Researcher: The target is a hemerythrin-like domain-containing protein from a Clostridiaceae bacterium, and the binder is a 65-residue minibinder.

Target sequence: MTTSYNDMTKQELAKHIEEKYHAYLRENLPRTSELLYTVLSSHGSDYHVLFEVYSLFGQLRAILEQHLLKEETLLFSKLGHGNNAFAKKEIAIDLMKEHDRTRHILNRLKDITNGYDTTNILCSDFKQAYVMLNTITQDLLNHYYLEETMLLKEFV

Starting binder sequence: MKISRRQFRRIRRRVPRLLRANPNGDFTRAVIEATRRISDDNRYDFEERGVLLKEVYERLRRERR

Backbone model:
Amino acid sequence: MTTSYNDMTKQELAKHIEEKYHAYLRENLPRTSELLYTVLSSHGSDYHVLFEVYSLFGQLRAILEQHLLKEETLLFSKLGHGNNAFAKKEIAIDLMKEHDRTRHILNRLKDITNGYDTTNILCSDFKQAYVMLNTITQDLLNHYYLEETMLLKEFV
Amino acid sequence: MKISRRQFRRIRRRVPRLLRANPNGDFTRAVIEATRRISDDNRYDFEERGVLLKEVYERLRRERR
Repeated sequence: MTTSYNDMTKQELAKHIEEKYHAYLRENLPRTSELLYTVLSSHGSDYHVLFEVYSLFGQLRAILEQHLLKEETLLFSKLGHGNNAFAKKEIAIDLMKEHDRTRHILNRLKDITNGYDTTNILCSDFKQAYVMLNTITQDLLNHYYLEETMLLKEFV
Repeated sequence: MKISRRQFRRIRRRVPRLLRANPNGDFTRAVIEATRRISDDNRYDFEERGVLLKEVYERLRRERR
């Protein structure tokens, strides 16, 4: 069934985002960190770029874990209970700035990995690390597009 | 992030010990493991850990040349 976001209330949309996108990130960010550490340990001497991949992903994960918590506790929990439109606007502006920072890191990751290209990678764990990075990248871009166009934009 | 001279020296001293203790280990793995210990001791977050490891590895690799 194709989901129609236009028929959701803001509270329903926020719950959908939390259950689909936030839950996905919470499950897969630690898994990706562990796999990247393993791959760096095994291949870092041959692929020095993996040190930068690991560092950029660490930055991404640190931003995202705080971002998800901030969204849930400061915005999502207050939908439908708000006489404080100014506070919601300030939070929404801050969240959109964090989306920009995240997109910048994702662009850097794509650049240094040549779009997560696995063509000449033979190790299955190494391939899987790039596959997981690519999946997280696409999930985040879809996630932010939904939030920005259907939820955050009305507060800015 | 700038590492302190003390932190860097602790990591540097540990690398030869790890190489001797791990016959299948290599320089890169030894640096990664030594840096992990310092990061754990200082409770560094995911960003700090990656930045520290990148900086330490680059410095130690250059020293070996």

Where do they meet?

Modeller: On a helical surface of the target, running from Tyr37 to Glu65. It includes the aromatic rings of Tyr37, His48, Phe51 and Tyr54, the small Gly44 and Gly58, and the charged Glu52, Arg61 and Glu65. The binder faces it with its second and third helices. All structures and binding effects here are computational predictions, not experimental measurements.

Researcher: Evaluate Ile3→Val + Tyr57→Phe in the binder: better, worse or equivalent?

Modeller: Equivalent, by prediction. Binder position 3 lies in a loop and makes no lasting contact with either side chain. On the third helix, Phe57 rests against target His48 and Phe51 as the tyrosine does, which suggests the ring is enough. The starting sequence remains the working design.

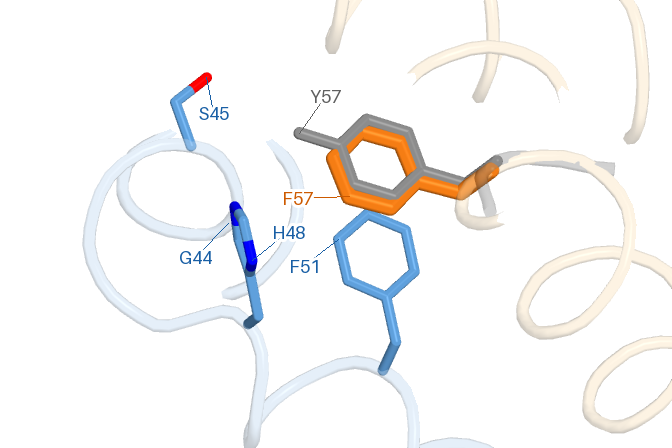
Binder Tyr57→Phe beside target Gly44, Ser45, His48 and Phe51, with the old side chain gray, the new one orange and target residues blue. The close-ups each come from a single predicted structure, whose polar contacts are dashed; the text follows the consensus of the predictions, so the two can differ.

Researcher: Is Arg36→Tyr bad news for binding?

Modeller: Yes, predicted binding suffers badly. Both side chains reach from the second helix to target Tyr37, so the contacts don't explain the drop. A flexible, positive side chain may suit this spot better than a rigid ring. Arg36 stays.

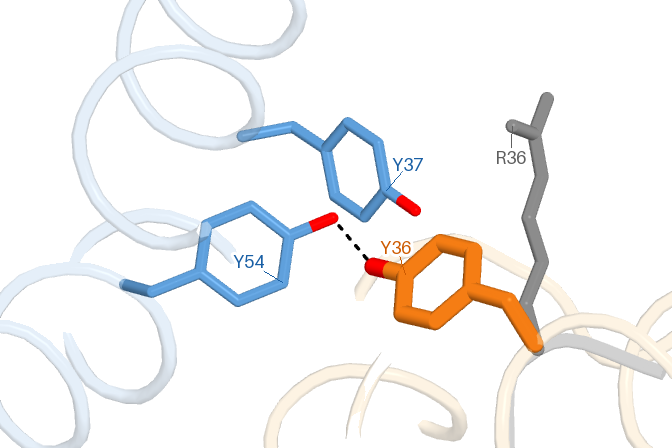
Binder Arg36→Tyr with target Tyr37 and Tyr54.

Researcher: Would you expect Glu47→Ile + Leu53→Val to loosen the binder's hold?

Modeller: Yes, the predicted hold loosens greatly. In the working design's third helix, Glu47 meets target Gln59, while Leu53 lies against target Phe51 and Tyr54. The variant cannot be placed reliably on the target. Valine may be too short to reach those rings, and isoleucine may suit the polar glutamine poorly, but the effects can't be separated. Neither mutation is kept.

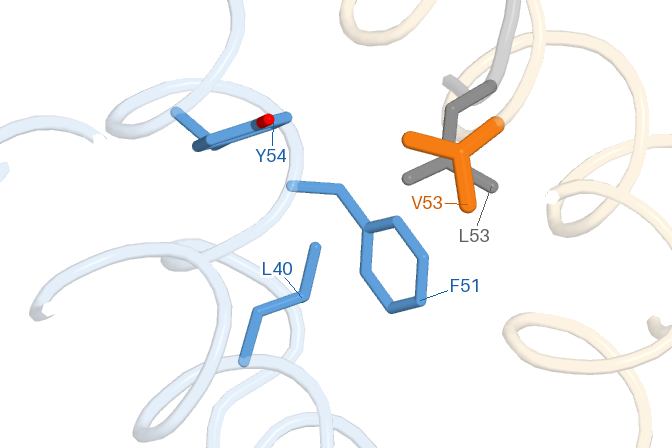
Binder Leu53→Val with target Leu40, Phe51 and Tyr54.

Researcher: Would you expect Asp26→His to destabilise the complex?

Modeller: Yes, the complex is predicted to be less stable. Asp26, in a binder loop, grazes target Ser45, whereas histidine keeps no consistent contact. A small hydrogen-bond acceptor may fit better beside the serine hydroxyl, though so light a contact is thin evidence. Asp26 stays.

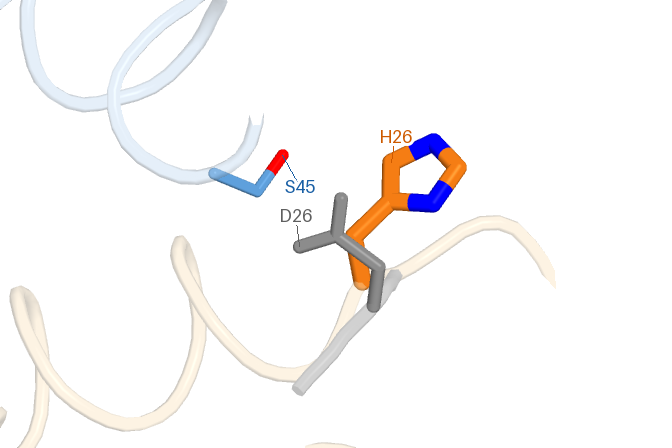
Binder Asp26→His with target Ser45.

Researcher: Does Phe46→Lys make a better, worse or equivalent binder?

Modeller: A far worse one, as modelled. Phe46, on the third helix, lies against target Gly58 and Arg61, and with lysine no dependable binding arrangement emerges. A flat ring can cover the backbone exposed at a glycine, while lysine probably loses that fit and brings positive charge toward the arginine. The variant is dropped.

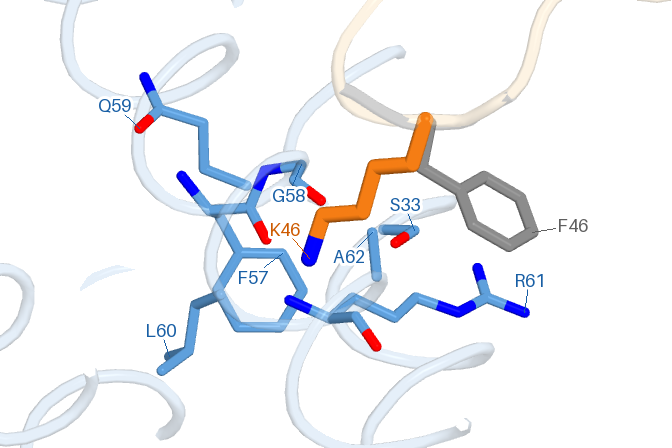
Binder Phe46→Lys, overlaid on the earlier design's pose, with target residues including Gly58, Arg61 and Ala62.

Researcher: Is Tyr57→Phe on its own bad news?

Modeller: No, the prediction is neutral. The ring still meets target His48 and Phe51, so the hydroxyl seems dispensable. Elsewhere, binder Thr28 gains a hydrogen bond to target Ser45, with no clear overall benefit. The working design is unchanged.

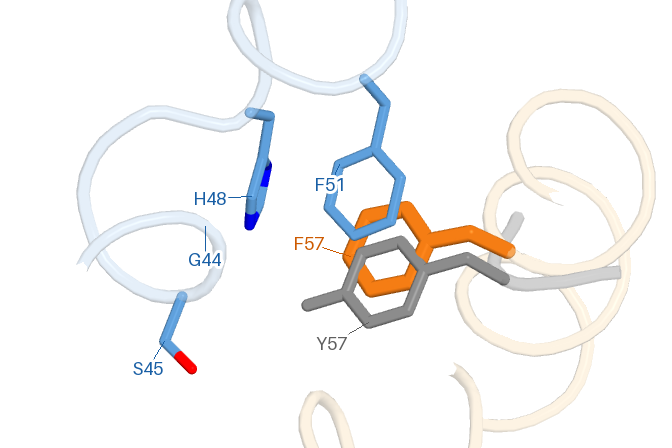
Binder Tyr57→Phe with target Gly44, Ser45, His48 and Phe51.

Researcher: Would Phe46→Arg + Tyr57→His loosen the hold?

Modeller: Yes, the modelled hold is much looser. Binder Arg46 forms a salt bridge with target Glu65, but it sits against the likewise positive target Arg61 and lacks the phenylalanine's contact with target Gly58. Binder His57 still meets target His48 and Phe51, and binder Thr28 and Arg61 gain hydrogen bonds to target Ser45 and His48, respectively. Charge repulsion and loss of the ring at position 46 would fit the lysine result too, though His57 may contribute. Both mutations are discarded.

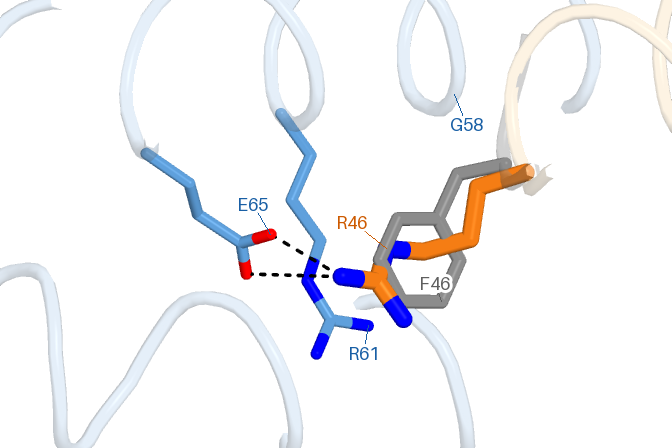
Binder Phe46→Arg with target Gly58, Arg61 and Glu65.

Researcher: Would you expect Lys54→Tyr to destabilise the complex?

Modeller: No, it is predicted to stabilise it. On the binder's third helix, Lys54 makes a salt bridge with target Glu52. Tyrosine hydrogen-bonds to that glutamate and lies across target Phe51, Glu52 and Ser55. This broader fit plausibly outweighs a charge pair that must compete with water. Binder Glu47 also gains contact with target Gly58, binder Val51 meets target Gln59, and binder Thr28 hydrogen-bonds to target Ser45, although binder Leu53 loses touch with the target's own Tyr54. This variant becomes the working design.

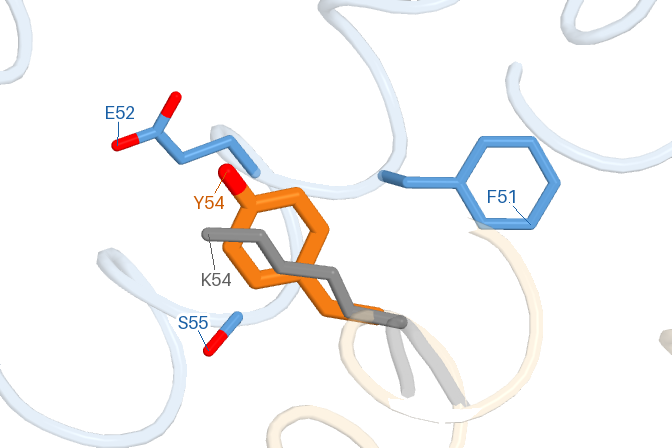
Binder Lys54→Tyr with target Phe51, Glu52 and Ser55.

Researcher: Evaluate Gly50→Ala: better, worse or equivalent?

Modeller: Better, by prediction. Gly50, on the third helix, only skims target Tyr54 and Ser55, while alanine's methyl settles against that tyrosine. It probably fills a small gap, and alanine also favors a helix more than glycine does. Binder Leu53 regains target Tyr54, and binder Phe46 reaches target Glu65, though binder Tyr54 loses its hydrogen bond to target Glu52. Ala50 is carried forward.

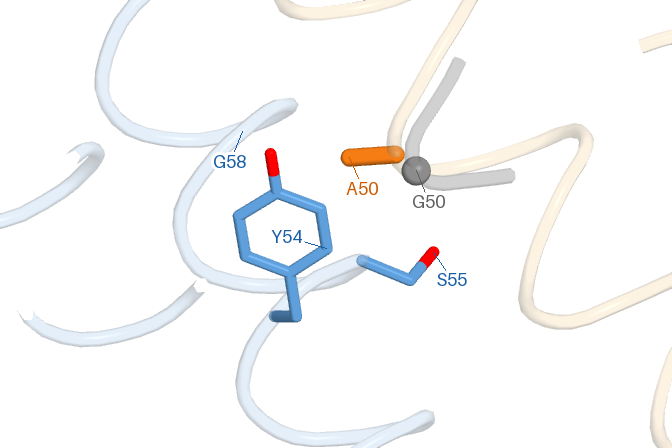
Binder Gly50→Ala with target Tyr54, Ser55 and Gly58.

Researcher: Is Thr28→Ala + Arg36→Lys bad news for binding?

Modeller: No, good news: predicted binding rises. Both sit on the second helix. Ala28 keeps threonine's contacts with target Gly44, Ser45 and Phe51, without the hydrogen bond to Ser45. Arg36 only brushes target Tyr37 in the working design, and lysine does the same. The contacts don't explain the gain. Alanine may fit more easily in a close space, but neither mutation can be credited alone. Both join the working design.

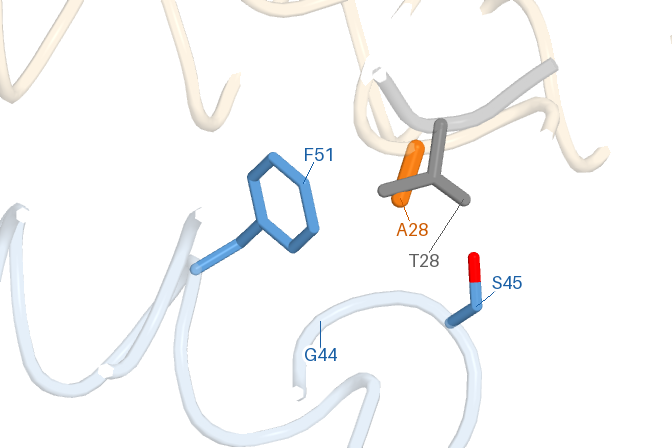
Binder Thr28→Ala with target Gly44, Ser45 and Phe51.

Researcher: Would you expect Arg29→Lys + Tyr57→Phe to loosen the hold?

Modeller: No, the computed hold is about the same. Either positive residue at position 29, on the second helix, makes only glancing contact with target Ser41. Binder Tyr57 now hydrogen-bonds to target His48. Phenylalanine gives up that bond but stays against target His48 and Phe51, again pointing to the ring as the useful part. Neither mutation is adopted.

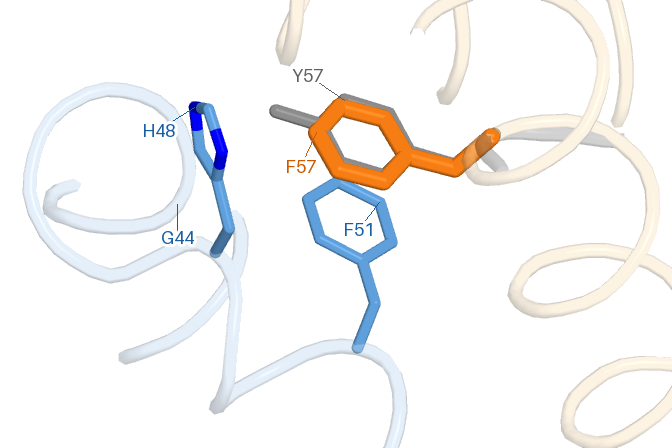
Binder Tyr57→Phe with target Gly44, His48 and Phe51.

Researcher: Would Tyr57→Phe + Arg61→Tyr destabilise the complex?

Modeller: No, predicted stability stays about level. Phe57 again keeps the ring contacts without the hydrogen bond. Binder position 61, a turn further along the third helix, leans on target His48 as either arginine or tyrosine, so the added ring finds no new partner. The working design stands.

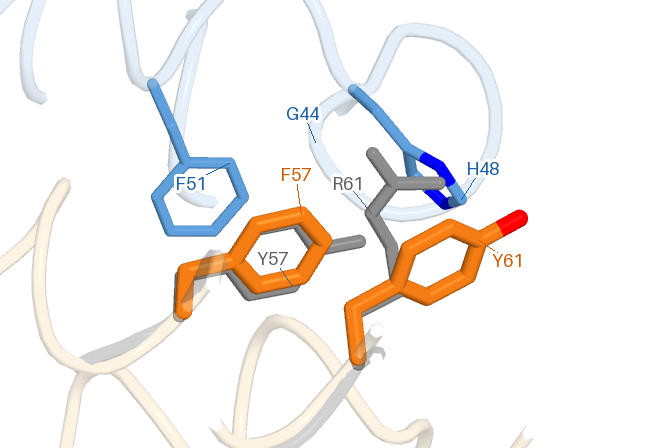
Binder Tyr57→Phe + Arg61→Tyr with target Gly44, His48 and Phe51.

Researcher: Is Val51→Ile better, worse or equivalent?

Modeller: Equivalent, as computed. Both branched side chains touch target Gln59 from the third helix, and the extra carbon appears to add nothing useful. The binder keeps Val51.

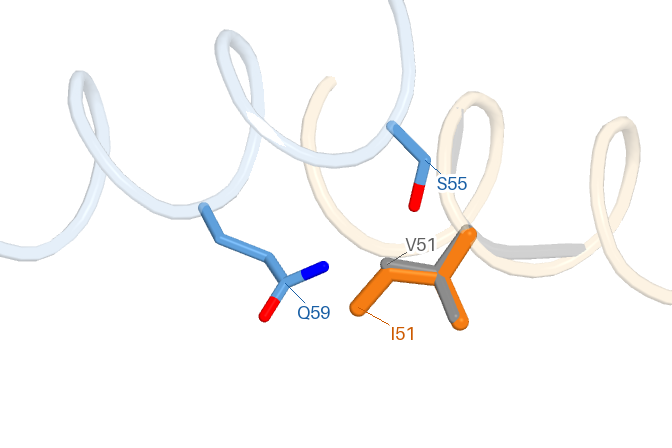
Binder Val51→Ile with target Ser55 and Gln59.

Researcher: Is the binder mutation Tyr54→Phe bad news?

Modeller: No, it's neutral news for predicted binding. Phenylalanine covers target Phe51, Glu52 and Ser55 just as tyrosine does. That suggests the earlier gain over lysine comes from the ring, with little owed to the hydroxyl. Tyrosine stays.

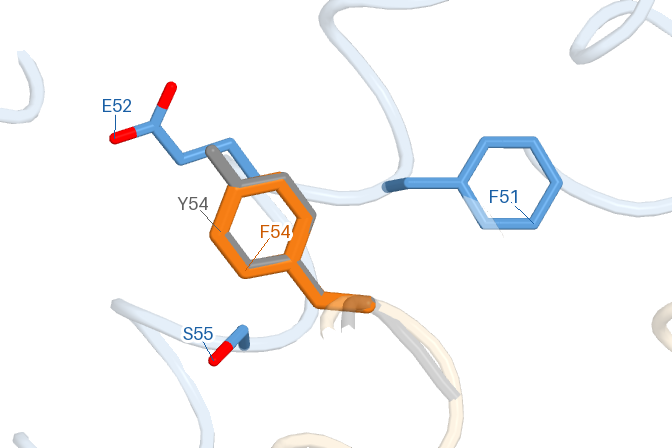
Binder Tyr54→Phe with target Phe51, Glu52 and Ser55.

Researcher: Would Glu58→Lys + Arg61→Tyr loosen the binder's hold?

Modeller: No, the expected hold is essentially unchanged. Binder position 58, on the third helix, has no persistent target partner with either charge, and Tyr61 takes over the arginine's contact with target His48. Neither is carried forward.

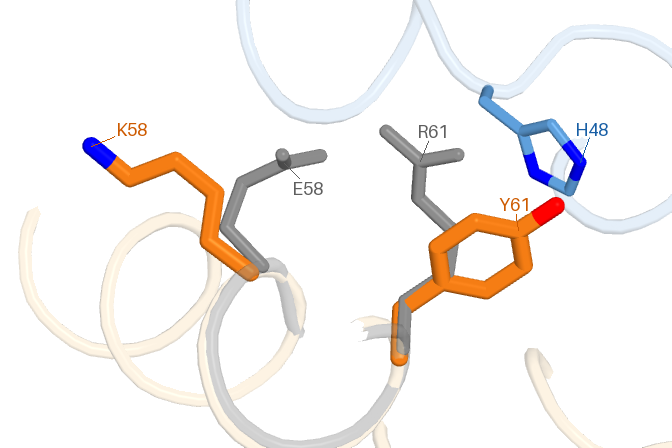
Binder Glu58→Lys + Arg61→Tyr with target His48.

Researcher: Would you expect Ala50→Leu + Arg61→Gln to destabilise the complex?

Modeller: Yes, severely, according to the prediction. In the working design, Ala50 meets target Tyr54 and binder Arg61 meets target His48, but the variant's placement is too uncertain to assign contacts. Leucine may overfill a space that suits a methyl group, although a cost from glutamine can't be excluded. Both are dropped.

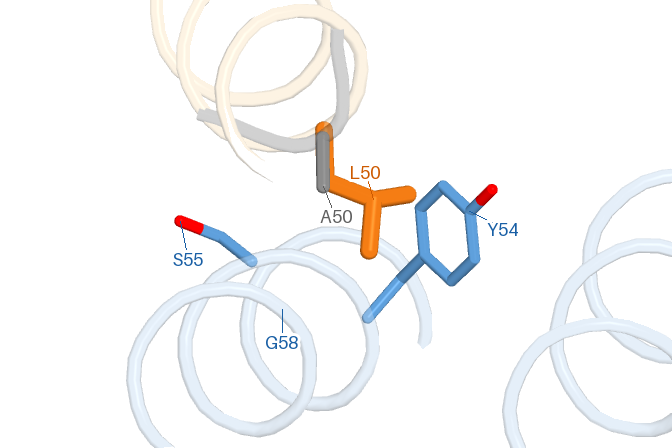
Binder Ala50→Leu, overlaid on the earlier design's pose, with target Tyr54, Ser55 and Gly58.

Researcher: Evaluate Ala28→Leu + Phe46→Val: better, worse or equivalent?

Modeller: Predicted to be far worse. Binder Ala28 nestles against target Gly44, Ser45 and Phe51, and binder Phe46 spans target Arg61, Ala62 and Glu65. With both replaced, there is no trustworthy bound structure. Leucine may crowd the first patch, valine may leave the second uncovered, or both. The working design stays.

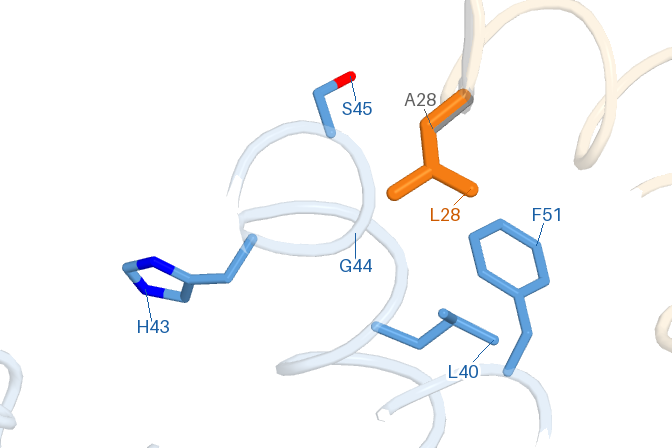
Binder Ala28→Leu, overlaid on the earlier design's pose, with target Leu40, His43, Gly44, Ser45 and Phe51.

Researcher: Is Asp45→Thr bad news for binding?

Modeller: No, modelled binding is much the same. This binder loop position has no regular contact with the target before or after, which probably explains the indifference. Asp45 stays.

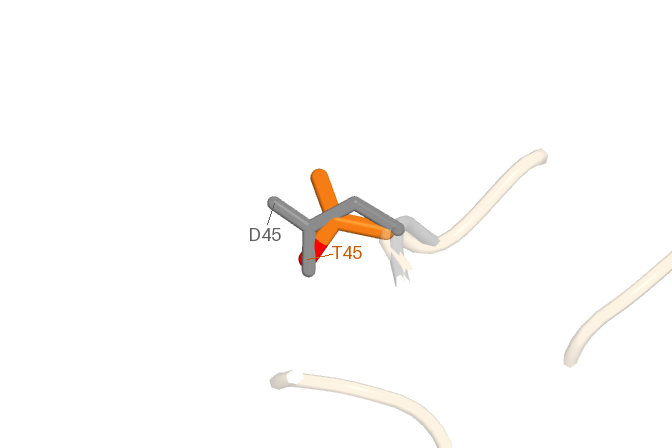
Binder Asp45→Thr, with no target residue near enough to show.

Researcher: Which design is best overall?

Modeller: The one carrying Thr28→Ala + Arg36→Lys + Gly50→Ala + Lys54→Tyr. It is predicted to bind far better than the start, and its interface is modelled with confidence.

Final binder sequence: MKISRRQFRRIRRRVPRLLRANPNGDFARAVIEATKRISDDNRYDFEERAVLLYEVYERLRRERR

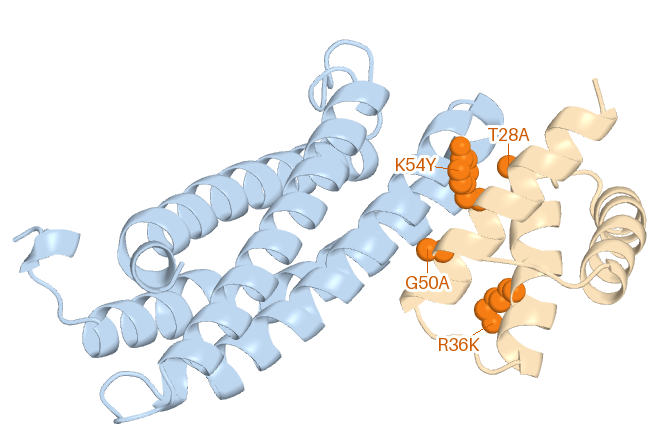
The whole final complex, with the target pale blue, the binder pale orange and side chains that differ from the start as orange spheres.

Researcher: So what does this target want from a binder?

Modeller: The predictions favor close, nonpolar coverage around target Phe51 and Tyr54. On the binder, that means an aromatic ring at position 54, where tyrosine and phenylalanine serve about equally, as they do at 57. Alanine beats glycine at 50, and alanine at 28 is favored together with lysine at 36. Binder Leu53 and Ile32 complete this patch, though Leu53 is only changed in a pair and Ile32 is never varied. Around it, the predictions favor keeping binder Phe46 against target Arg61, binder Asp26 where it finally hydrogen-bonds to target Ser45, and, less certainly, binder Glu47 beside target Gln59.

They argue against positive charge at binder position 46, tyrosine at 36 and histidine at 26. Paired mutations also cast suspicion on leucine at 28 or 50 and valine at 46 or 53. Across this surface, a side chain's size and shape appear to count for more than an added hydrogen bond or salt bridge.